A tryptophan on one of the target's helices is the most distinctive residue of this binding site. The target is a ribosomal protein L18e/L15P domain-containing protein from seed plants (Spermatophyta), possibly a single domain of it, and the binder is a 70-residue minibinder. All structures and binding effects described here are computed, and none has been measured.

Target sequence: MSLTKRYVLKLFFSLKYITANVVDRNNGRIVSSASSVEAALKHGFECNRTCNAKAAAVVGEVLAMRIKVEGVPQIHCNVKKELDKGLKNHTKIWALITALRNGGIKIVDDSVL

Starting binder sequence: QLPFSDQYYEELDEIGERYNARGEAVERAGSPDEKAQIDRLFREQDRELEELLARYRRQRAERLAREQNQ

Folding the sequences together gives this model.
């Protein structure tokens, strides 16, 4: 079955890391991913600074590059739902989303009618 | 390479901490209009974030213009 929103952004936040996944809902596979604690990124952060706004922006920038390499034309996200998951993560989610957009990624915000 | 200075990201974290504290106070109060108050805090936070970004973008544009004239 072909879905109207095929590629979906899923965000995960903990006290220690930030992970962003782009999921292809047609087959359940993760087609692009970035994490603040992945080997390619963690050595560029100061110790214990893998879950702040800068880390979120770096994850977003890296994910934007990877989305373009995969040729994904646009991603869907319920931005309000993601932002409403927790007051403490609001600015980090905002910074990650802003970095994706700055990287040229088309984000379809499912929270807008 | 990120287009924003470390200062910009530190200011983002400061905004987040301030609004986290305001949100926690609203939740502790437990008023009947809590949901409306939290929604207002999200809108106000977003406005501050957009204003911060706009300020940084203006500063970056001015710096690039000066470099272009050298």
């Amino acid at each position: 079955m072909s879905l109207t929103k095929r590629y979906v952004l899923k965000l995960f936040f903990s006290l220690k890391y930030i992970t962003a996944n782009v999921v292809d809902r047609n087959n359940g596979r993760i087609v692009s991913s970035a994490s603040s604690v992945e080997a390619a990124l963690k050595h560029g952060f100061e110790c214990n600074r893998t879950c702040n706004a800068k880390a979120a922006a770096v994850v977003g920038e890296v994910l934007a590059m990877r989305i373009k390499v995969e040729g994904v034309p646009q991603i869907h996200c319920n931005v309000k739902k993601e932002l409403d998951k927790g007051l403490k993560n609001h600015t980090k989610i905002w910074a990650l989303i802003t970095a994706l957009r700055n990287g040229g990624i088309k984000i379809v915000d499912d929270s807008v009618l | 390479q990120l287009p924003f200075s470390d200062q910009y990201y530190e200011e983002l974290d400061e905004i987040g901490e301030r609004y986290n504290a305001r949100g926690e106070a609203v939740e502790r109060a437990g008023s009947p209009d809590e949901k409306a108050q939290i929604d207002r805090l999200f809108r106000e936070q977003d406005r501050e974030l957009e204003e911060l970004l706009a300020r940084y973008r203006r500063q970056r544009a001015e710096r690039l213009a000066r470099e272009q004239n050298q």

In the starting model, the binder's N-terminal loop and first helix lie against target Ala53, Lys54, Ala57, Val58 and Glu61. Its second helix runs past target Asp84, Leu87, His90, Thr91 and Asn102, and both helices reach target Trp94. Each variant is made from and compared with the baseline, the best design up to that point.

## Variant 1: position 64

Mutating binder leucine 64 to alanine is predicted to leave binding about the same. Neither side chain makes steady contact with the target from this spot on the second helix, so shortening it removes nothing from the interface. The starting design remains the baseline.

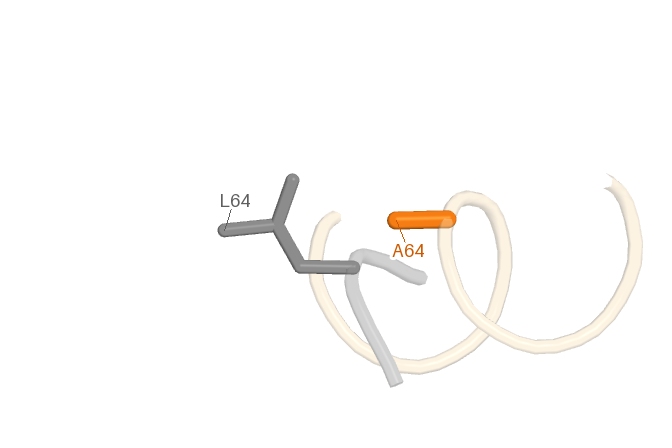
Leucine 64 to alanine, with the old side chain in gray and the new in orange; target residues, blue in the close-ups, are too distant to appear. Only one of the repeated predictions is pictured each time, with dashes for its possible hydrogen bonds; the text goes by what most predictions agree on, which may be fewer bonds.

## Variant 2: positions 27 and 50

Together, glutamate 27 to lysine and glutamate 50 to arginine are predicted to improve binding. On the first helix, Glu27 only grazes target Leu87 and Lys27 has no steady partner. On the second, position 50 brushes target Trp94 both before and after. Binder Phe42 shifts from target Asp84 to Leu83, and hydrogen bonds to target Glu61 and His90 disappear. These contacts do not explain the gain, and neither mutation can be credited alone. Both enter the baseline.

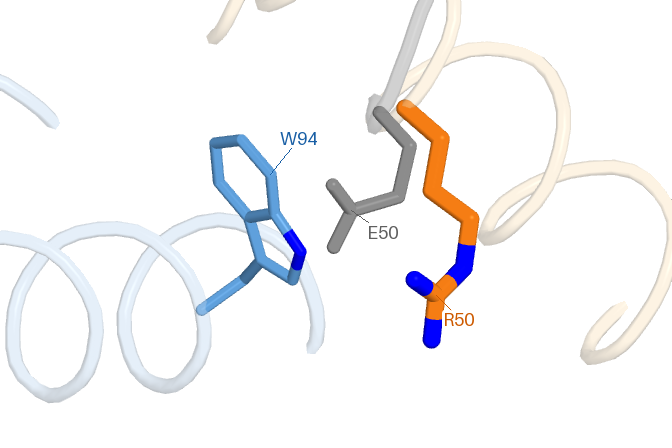
Glutamate 50 to arginine, beside target Trp94.

## Variant 3: positions 1 and 2

With glutamine 1 to lysine and leucine 2 to valine, the design is expected to be a weaker binder. In the baseline's N-terminal loop, Gln1 rests on target Glu61, and Leu2 covers target Lys54, Ala57, Val58 and Glu61. The shorter valine may fit that patch poorly, but the variant cannot be placed reliably and the two effects are not separated. Neither mutation is kept.

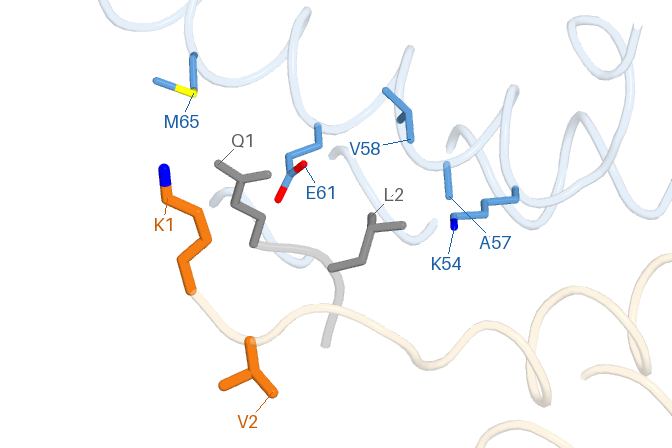
Glutamine 1 to lysine and leucine 2 to valine, overlaid on the baseline pose near target Lys54, Ala57, Val58 and Glu61.

## Variant 4: positions 9 and 13

Changing tyrosine 9 to methionine and aspartate 13 to phenylalanine is predicted to impair binding severely. On the baseline's first helix, Tyr9 lies against target Lys54 and Ala57, while Asp13 touches target Ala53 and hydrogen-bonds to its backbone. Phenylalanine cannot make that bond, and methionine lacks tyrosine's flat ring. Either could matter, and no trustworthy pose emerges to distinguish them. The baseline stands.

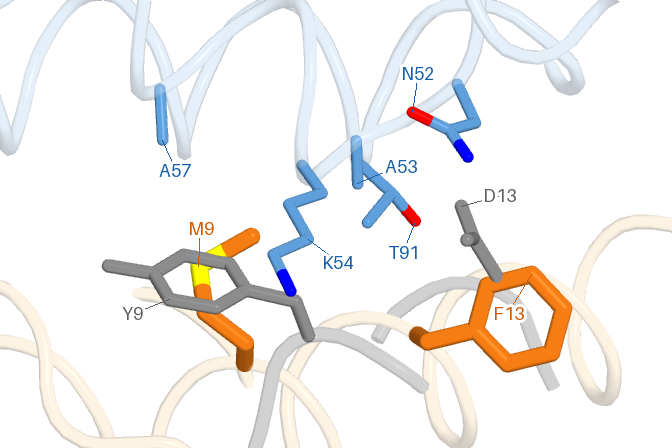
Tyrosine 9 to methionine and aspartate 13 to phenylalanine, near target Asn52, Ala53, Lys54 and Ala57.

## Variant 5: position 3

Proline 3 to threonine has little predicted effect on binding. The loop proline skims target Asn102, whereas threonine makes a backbone hydrogen bond with target Glu61. Binder Asp13 gains a salt bridge to target Arg49 and a hydrogen bond to target Asn52, but binder Leu2 leaves target Lys54 and Ala57. Gains and losses may cancel, and proline stays.

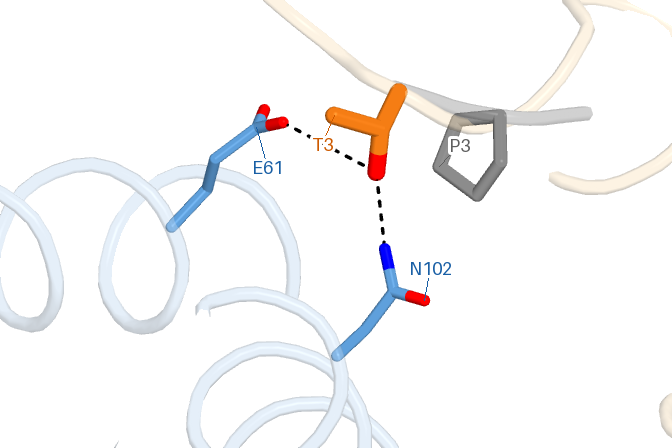
Proline 3 to threonine, with target Glu61 and Asn102.

## Variant 6: position 2

On its own, leucine 2 to isoleucine is predicted to weaken binding. Isoleucine holds no steady contact with the patch from target Lys54 to Glu61 that leucine covers. The two are equally large and similarly hydrophobic, so shape is the likely cause: like valine, isoleucine branches next to the backbone. Leucine is retained.

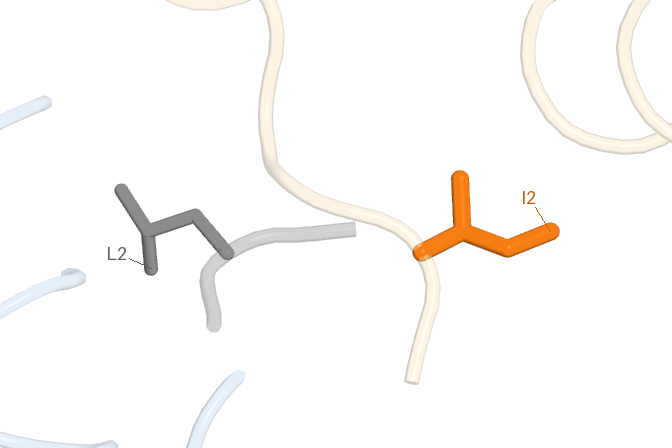
Leucine 2 to isoleucine, with the baseline binder overlaid on the new pose and no target residue near enough to draw.

## Variant 7: position 49

Predicted binding is essentially unchanged by leucine 49 to arginine. From the second helix, leucine contacts target Thr91 and Trp94, while arginine keeps only Trp94, plausibly through its long aliphatic stem. Binder Leu12 and Gln45 take up contact with target Thr91, which may compensate. The mutation is not carried forward.

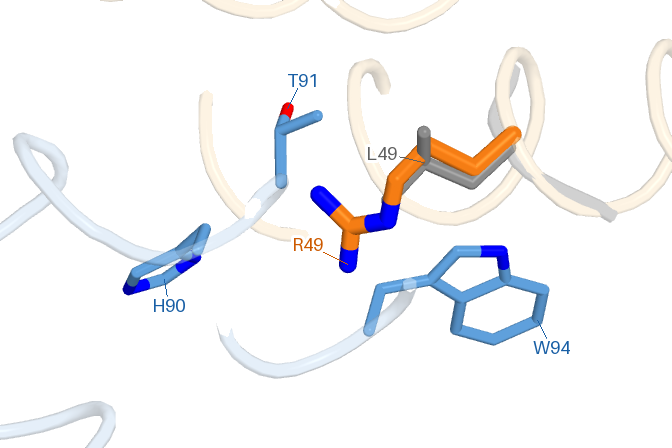
Leucine 49 to arginine, among target His90, Thr91 and Trp94.

## Variant 8: positions 13 and 49

The variant carrying aspartate 13 to tyrosine and leucine 49 to tryptophan is expected to be a much weaker binder. Large rings replace both the aspartate that bonds to the backbone of target Ala53 and the leucine against target Thr91 and Trp94. Crowding is plausible at either place, but the pose is too uncertain to show it. Both mutations are dropped.

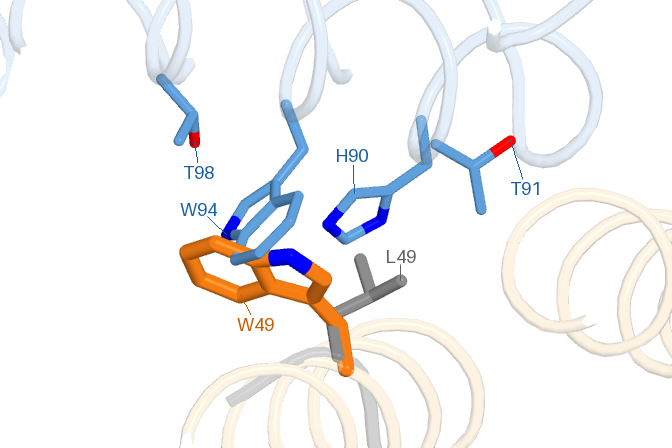
Leucine 49 to tryptophan, overlaid on the baseline pose near target His90, Thr91, Trp94 and Thr98.

## Variant 9: position 50

Arginine 50 to lysine neither strengthens nor weakens predicted binding appreciably. Both long, positive side chains make only glancing contact with target Trp94, which suggests that arginine's guanidinium group has no special role. The baseline keeps arginine.

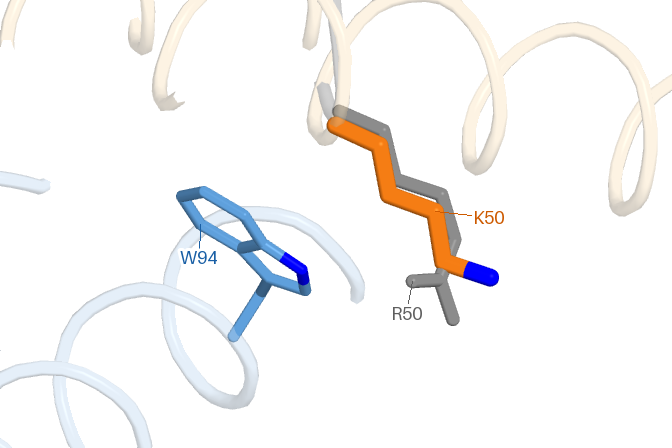
Arginine 50 to lysine, next to target Trp94.

## Variant 10: position 53

Mutating binder leucine 53 to threonine is predicted to strengthen binding greatly. Leucine, on the second helix, offers target Trp94 only nonpolar contact. Threonine still touches the ring and adds a hydrogen bond. Binder Tyr8 also gains a hydrogen bond to target Trp94, and binder Leu49 reaches target His90. Tryptophan has a polar ring NH as well as a hydrophobic face, and a smaller, hydroxyl-bearing neighbor probably lets the binder use both. This variant becomes the baseline.

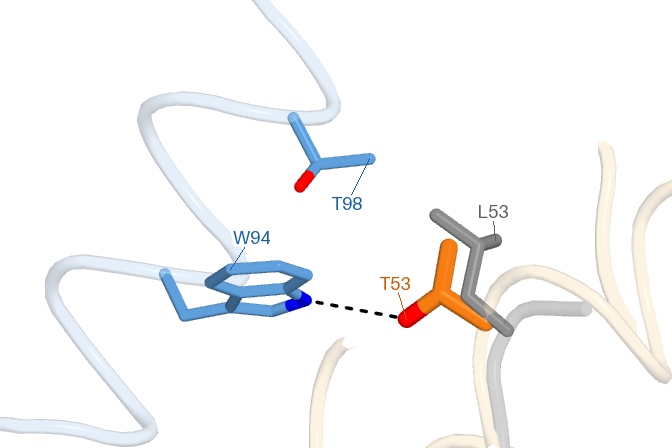
Leucine 53 to threonine, with target Trp94 and Thr98.

## Variant 11: position 42

Phenylalanine 42 to tyrosine gives about the same predicted binding. Phenylalanine sits on the second helix against target Leu83, Leu87 and His90. Tyrosine keeps the contacts with Leu87 and His90 and hydrogen-bonds to the target backbone at Asp84, Gly86 and Leu87. Meanwhile, binder Gln45 loses its bond to target His90, and binder Thr53 its packing against target Trp94. The new bonds may merely repay these losses and the cost of taking a hydroxyl out of water. Phenylalanine stays.

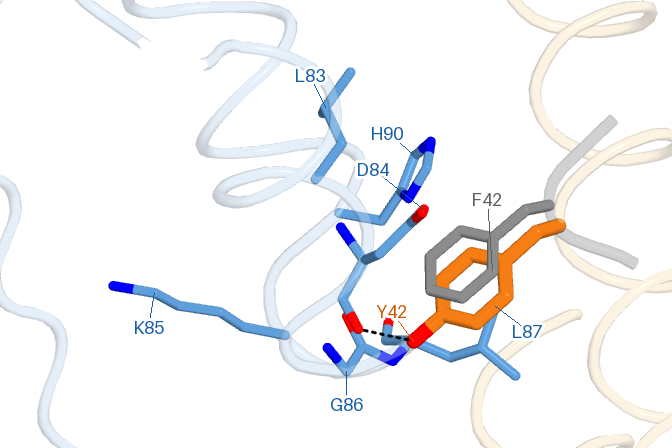
Phenylalanine 42 to tyrosine, near target Asp84, Gly86, Leu87 and His90.

## Variant 12: positions 12 and 42

Combining leucine 12 to valine with phenylalanine 42 to glutamate is predicted to impair binding. On the first helix, valine preserves leucine's contact with target Ala53 and adds target Thr91. Glutamate still touches target Leu87 and forms a salt bridge with target Lys80, but it gives up target Leu83 and His90 and sits near the like-charged target Asp84. Binder Thr53 also loses its bond to target Trp94. Trading a ring for a charge seems the likelier cause, although it is not isolated. The baseline is unchanged.

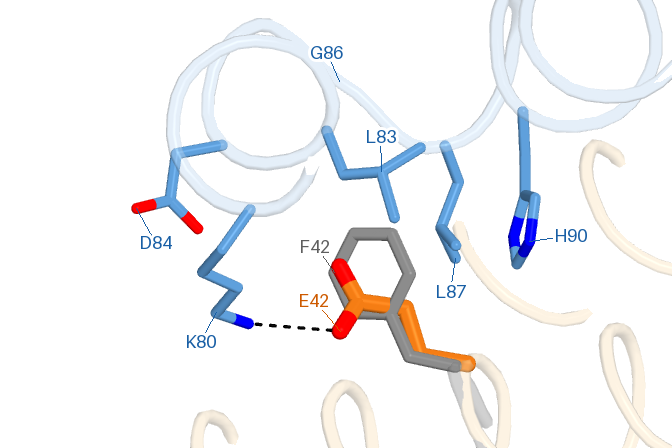
Phenylalanine 42 to glutamate, with target Lys80, Asp84, Leu87 and His90.

## Variant 13: position 45

With glutamine 45 to isoleucine, the design is expected to be a stronger binder. Glutamine, on the second helix, touches and hydrogen-bonds to target His90. Isoleucine gives up the bond but lies against both His90 and target Leu87. Although contacts also shift elsewhere, the gain suggests that covering this partly hydrophobic surface is worth more than the polar bond. Ile45 joins the baseline.

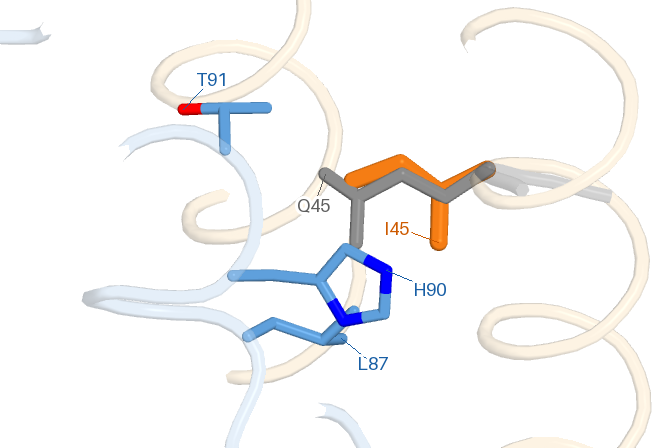
Glutamine 45 to isoleucine, beside target Leu87, His90 and Thr91.

## Variant 14: position 20

Little change in binding is predicted for asparagine 20 to glutamate. From the first helix, asparagine touches target Lys88 and hydrogen-bonds to its backbone. Glutamate retains the touch, loses the bond and forms no salt bridge despite the opposite charges. The bond appears to contribute little, and the baseline keeps asparagine.

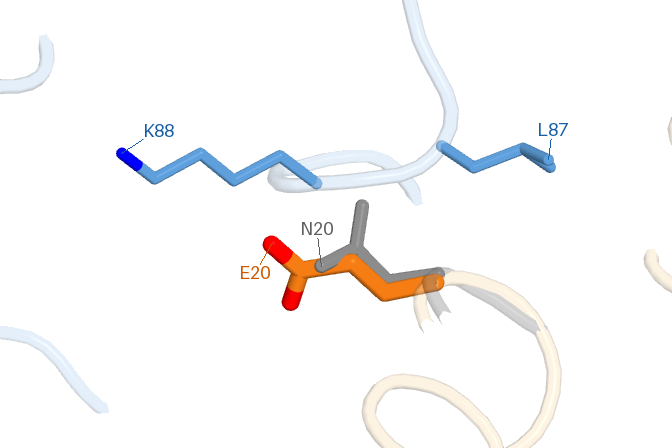
Asparagine 20 to glutamate, near target Leu87 and Lys88.

## Variant 15: positions 12 and 42

Leucine 12 to alanine, paired with phenylalanine 42 to glycine, is predicted to weaken binding sharply. Alanine scarcely reaches target Ala53, where leucine rests. Glycine leaves almost bare the surface that phenylalanine covers at target Asp84, Gly86, Leu87 and His90, and it may also destabilize the second helix. Binder Tyr8 loses its bond to target Trp94. Lost packing probably explains the result, but each mutation's share is unknown. Neither is kept.

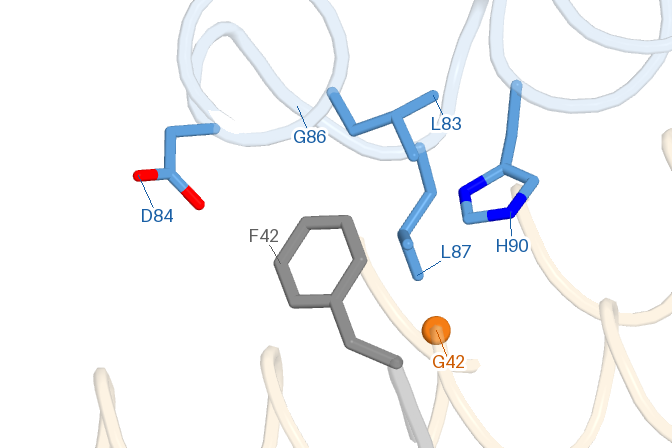
Phenylalanine 42 to glycine, with target Asp84, Gly86, Leu87 and His90.

## Variant 16: positions 2 and 4

Leucine 2 to proline with phenylalanine 4 to leucine leaves predicted binding roughly level. Proline abandons the patch from target Lys54 to Glu61 and only grazes target Asn102, while position 4 trades a faint contact with Asn102 for one with target Thr98. Binder Gln1 and Arg60 gain hydrogen bonds to target Asn102, and binder Leu12 reaches target Ala95. These contacts may compensate, so Leu2 is apparently dispensable if the loop settles elsewhere. The baseline is retained.

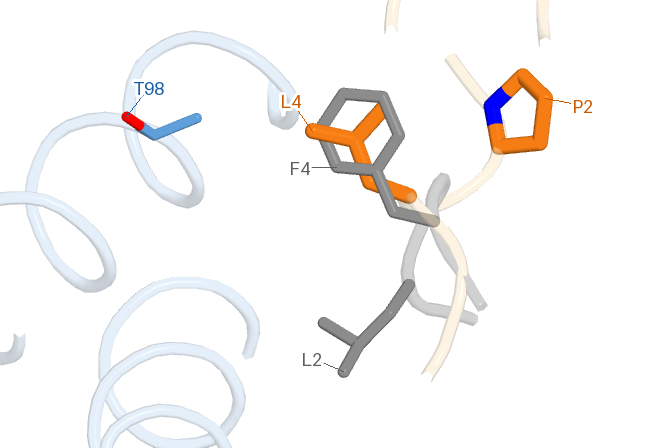
Leucine 2 to proline and phenylalanine 4 to leucine, with the baseline binder overlaid on the new pose near target Thr98.

## Variant 17: positions 20 and 50

A variant with asparagine 20 to serine and arginine 50 to lysine is expected to bind about as well as the baseline. Serine loses the backbone bond to target Lys88 and only skims that residue and target Leu87. Lysine lies against target Trp94, as arginine does in this baseline. Both positions again appear tolerant, and neither mutation is adopted.

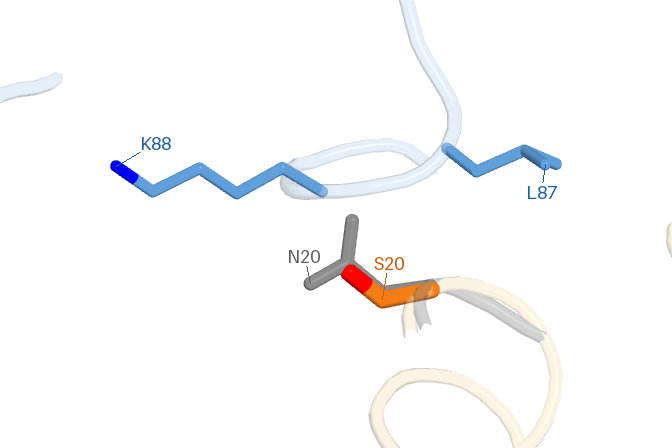
Asparagine 20 to serine, near target Leu87 and Lys88.

## Variant 18: position 13

Aspartate 13 to leucine is predicted to impair binding drastically. Leucine is only modestly larger but cannot reproduce the hydrogen bond to the backbone of target Ala53, and the variant has no dependable pose. This single mutation suggests that losing aspartate could also account for the outcomes with phenylalanine and tyrosine here. Aspartate is retained.

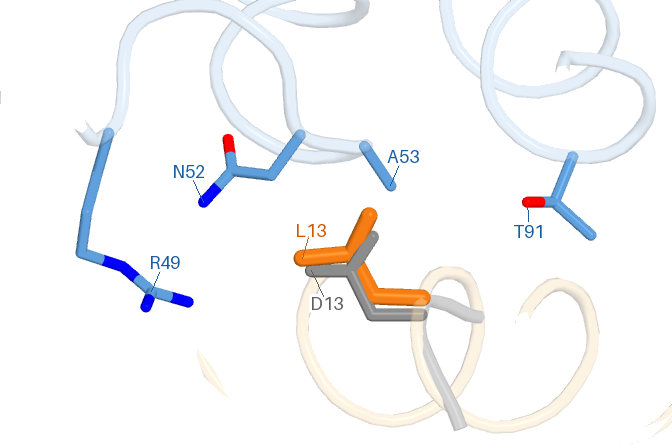
Aspartate 13 to leucine, overlaid on the baseline pose near target Arg49, Asn52, Ala53 and Thr91.

## The final design

The best design overall is variant 13, which carries glutamate 27 to lysine, glutamine 45 to isoleucine, glutamate 50 to arginine and leucine 53 to threonine. It is expected to be a far stronger binder than the starting design, and its interface is modelled with confidence.

Final binder sequence: QLPFSDQYYEELDEIGERYNARGEAVKRAGSPDEKAQIDRLFREIDRELRELTARYRRQRAERLAREQNQ

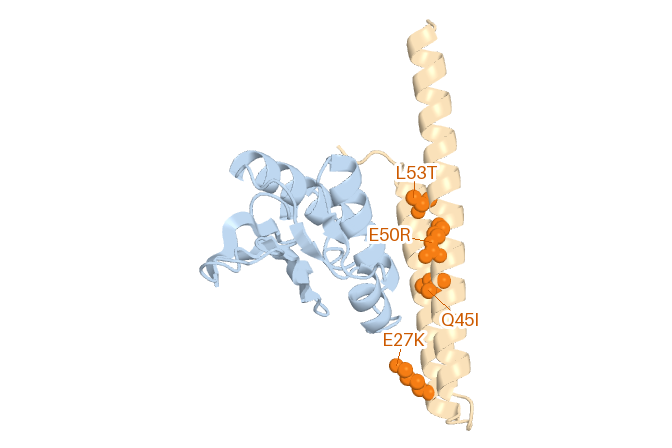
The final complex, with the target in pale blue, the binder in pale orange and the side chains that differ from the start as orange spheres.

## What the predictions favor

At target Trp94, the predictions favor hydrogen bonding alongside packing: threonine at binder position 53, accompanied by binder Tyr8, with Leu49 and Arg50 against the ring. At the backbone of target Ala53 they favor aspartate at binder position 13, where every bulkier, less polar replacement tried belongs to a much poorer variant.

Target Leu87 and His90 appear to want hydrophobic cover, from isoleucine at binder position 45 and an aromatic ring at 42. Variants with glutamate or glycine at 42 fare worse, although both also shorten binder Leu12. The patch around target Lys54 and Ala57 is held by binder Leu2, Asp6 and Tyr9. Isoleucine at position 2 is best avoided, and probably valine too, though proline with leucine at 4 is tolerated in a rearranged loop.

Lysine at binder position 27 and arginine at 50 are favored as a pair over the original glutamates, with lysine serving equally at 50. Binder positions 3, 20, 49 and 64 accept the single mutations tried. Additional hydrogen bonds or salt bridges do not by themselves ensure better predicted binding, particularly when they come at the expense of packing.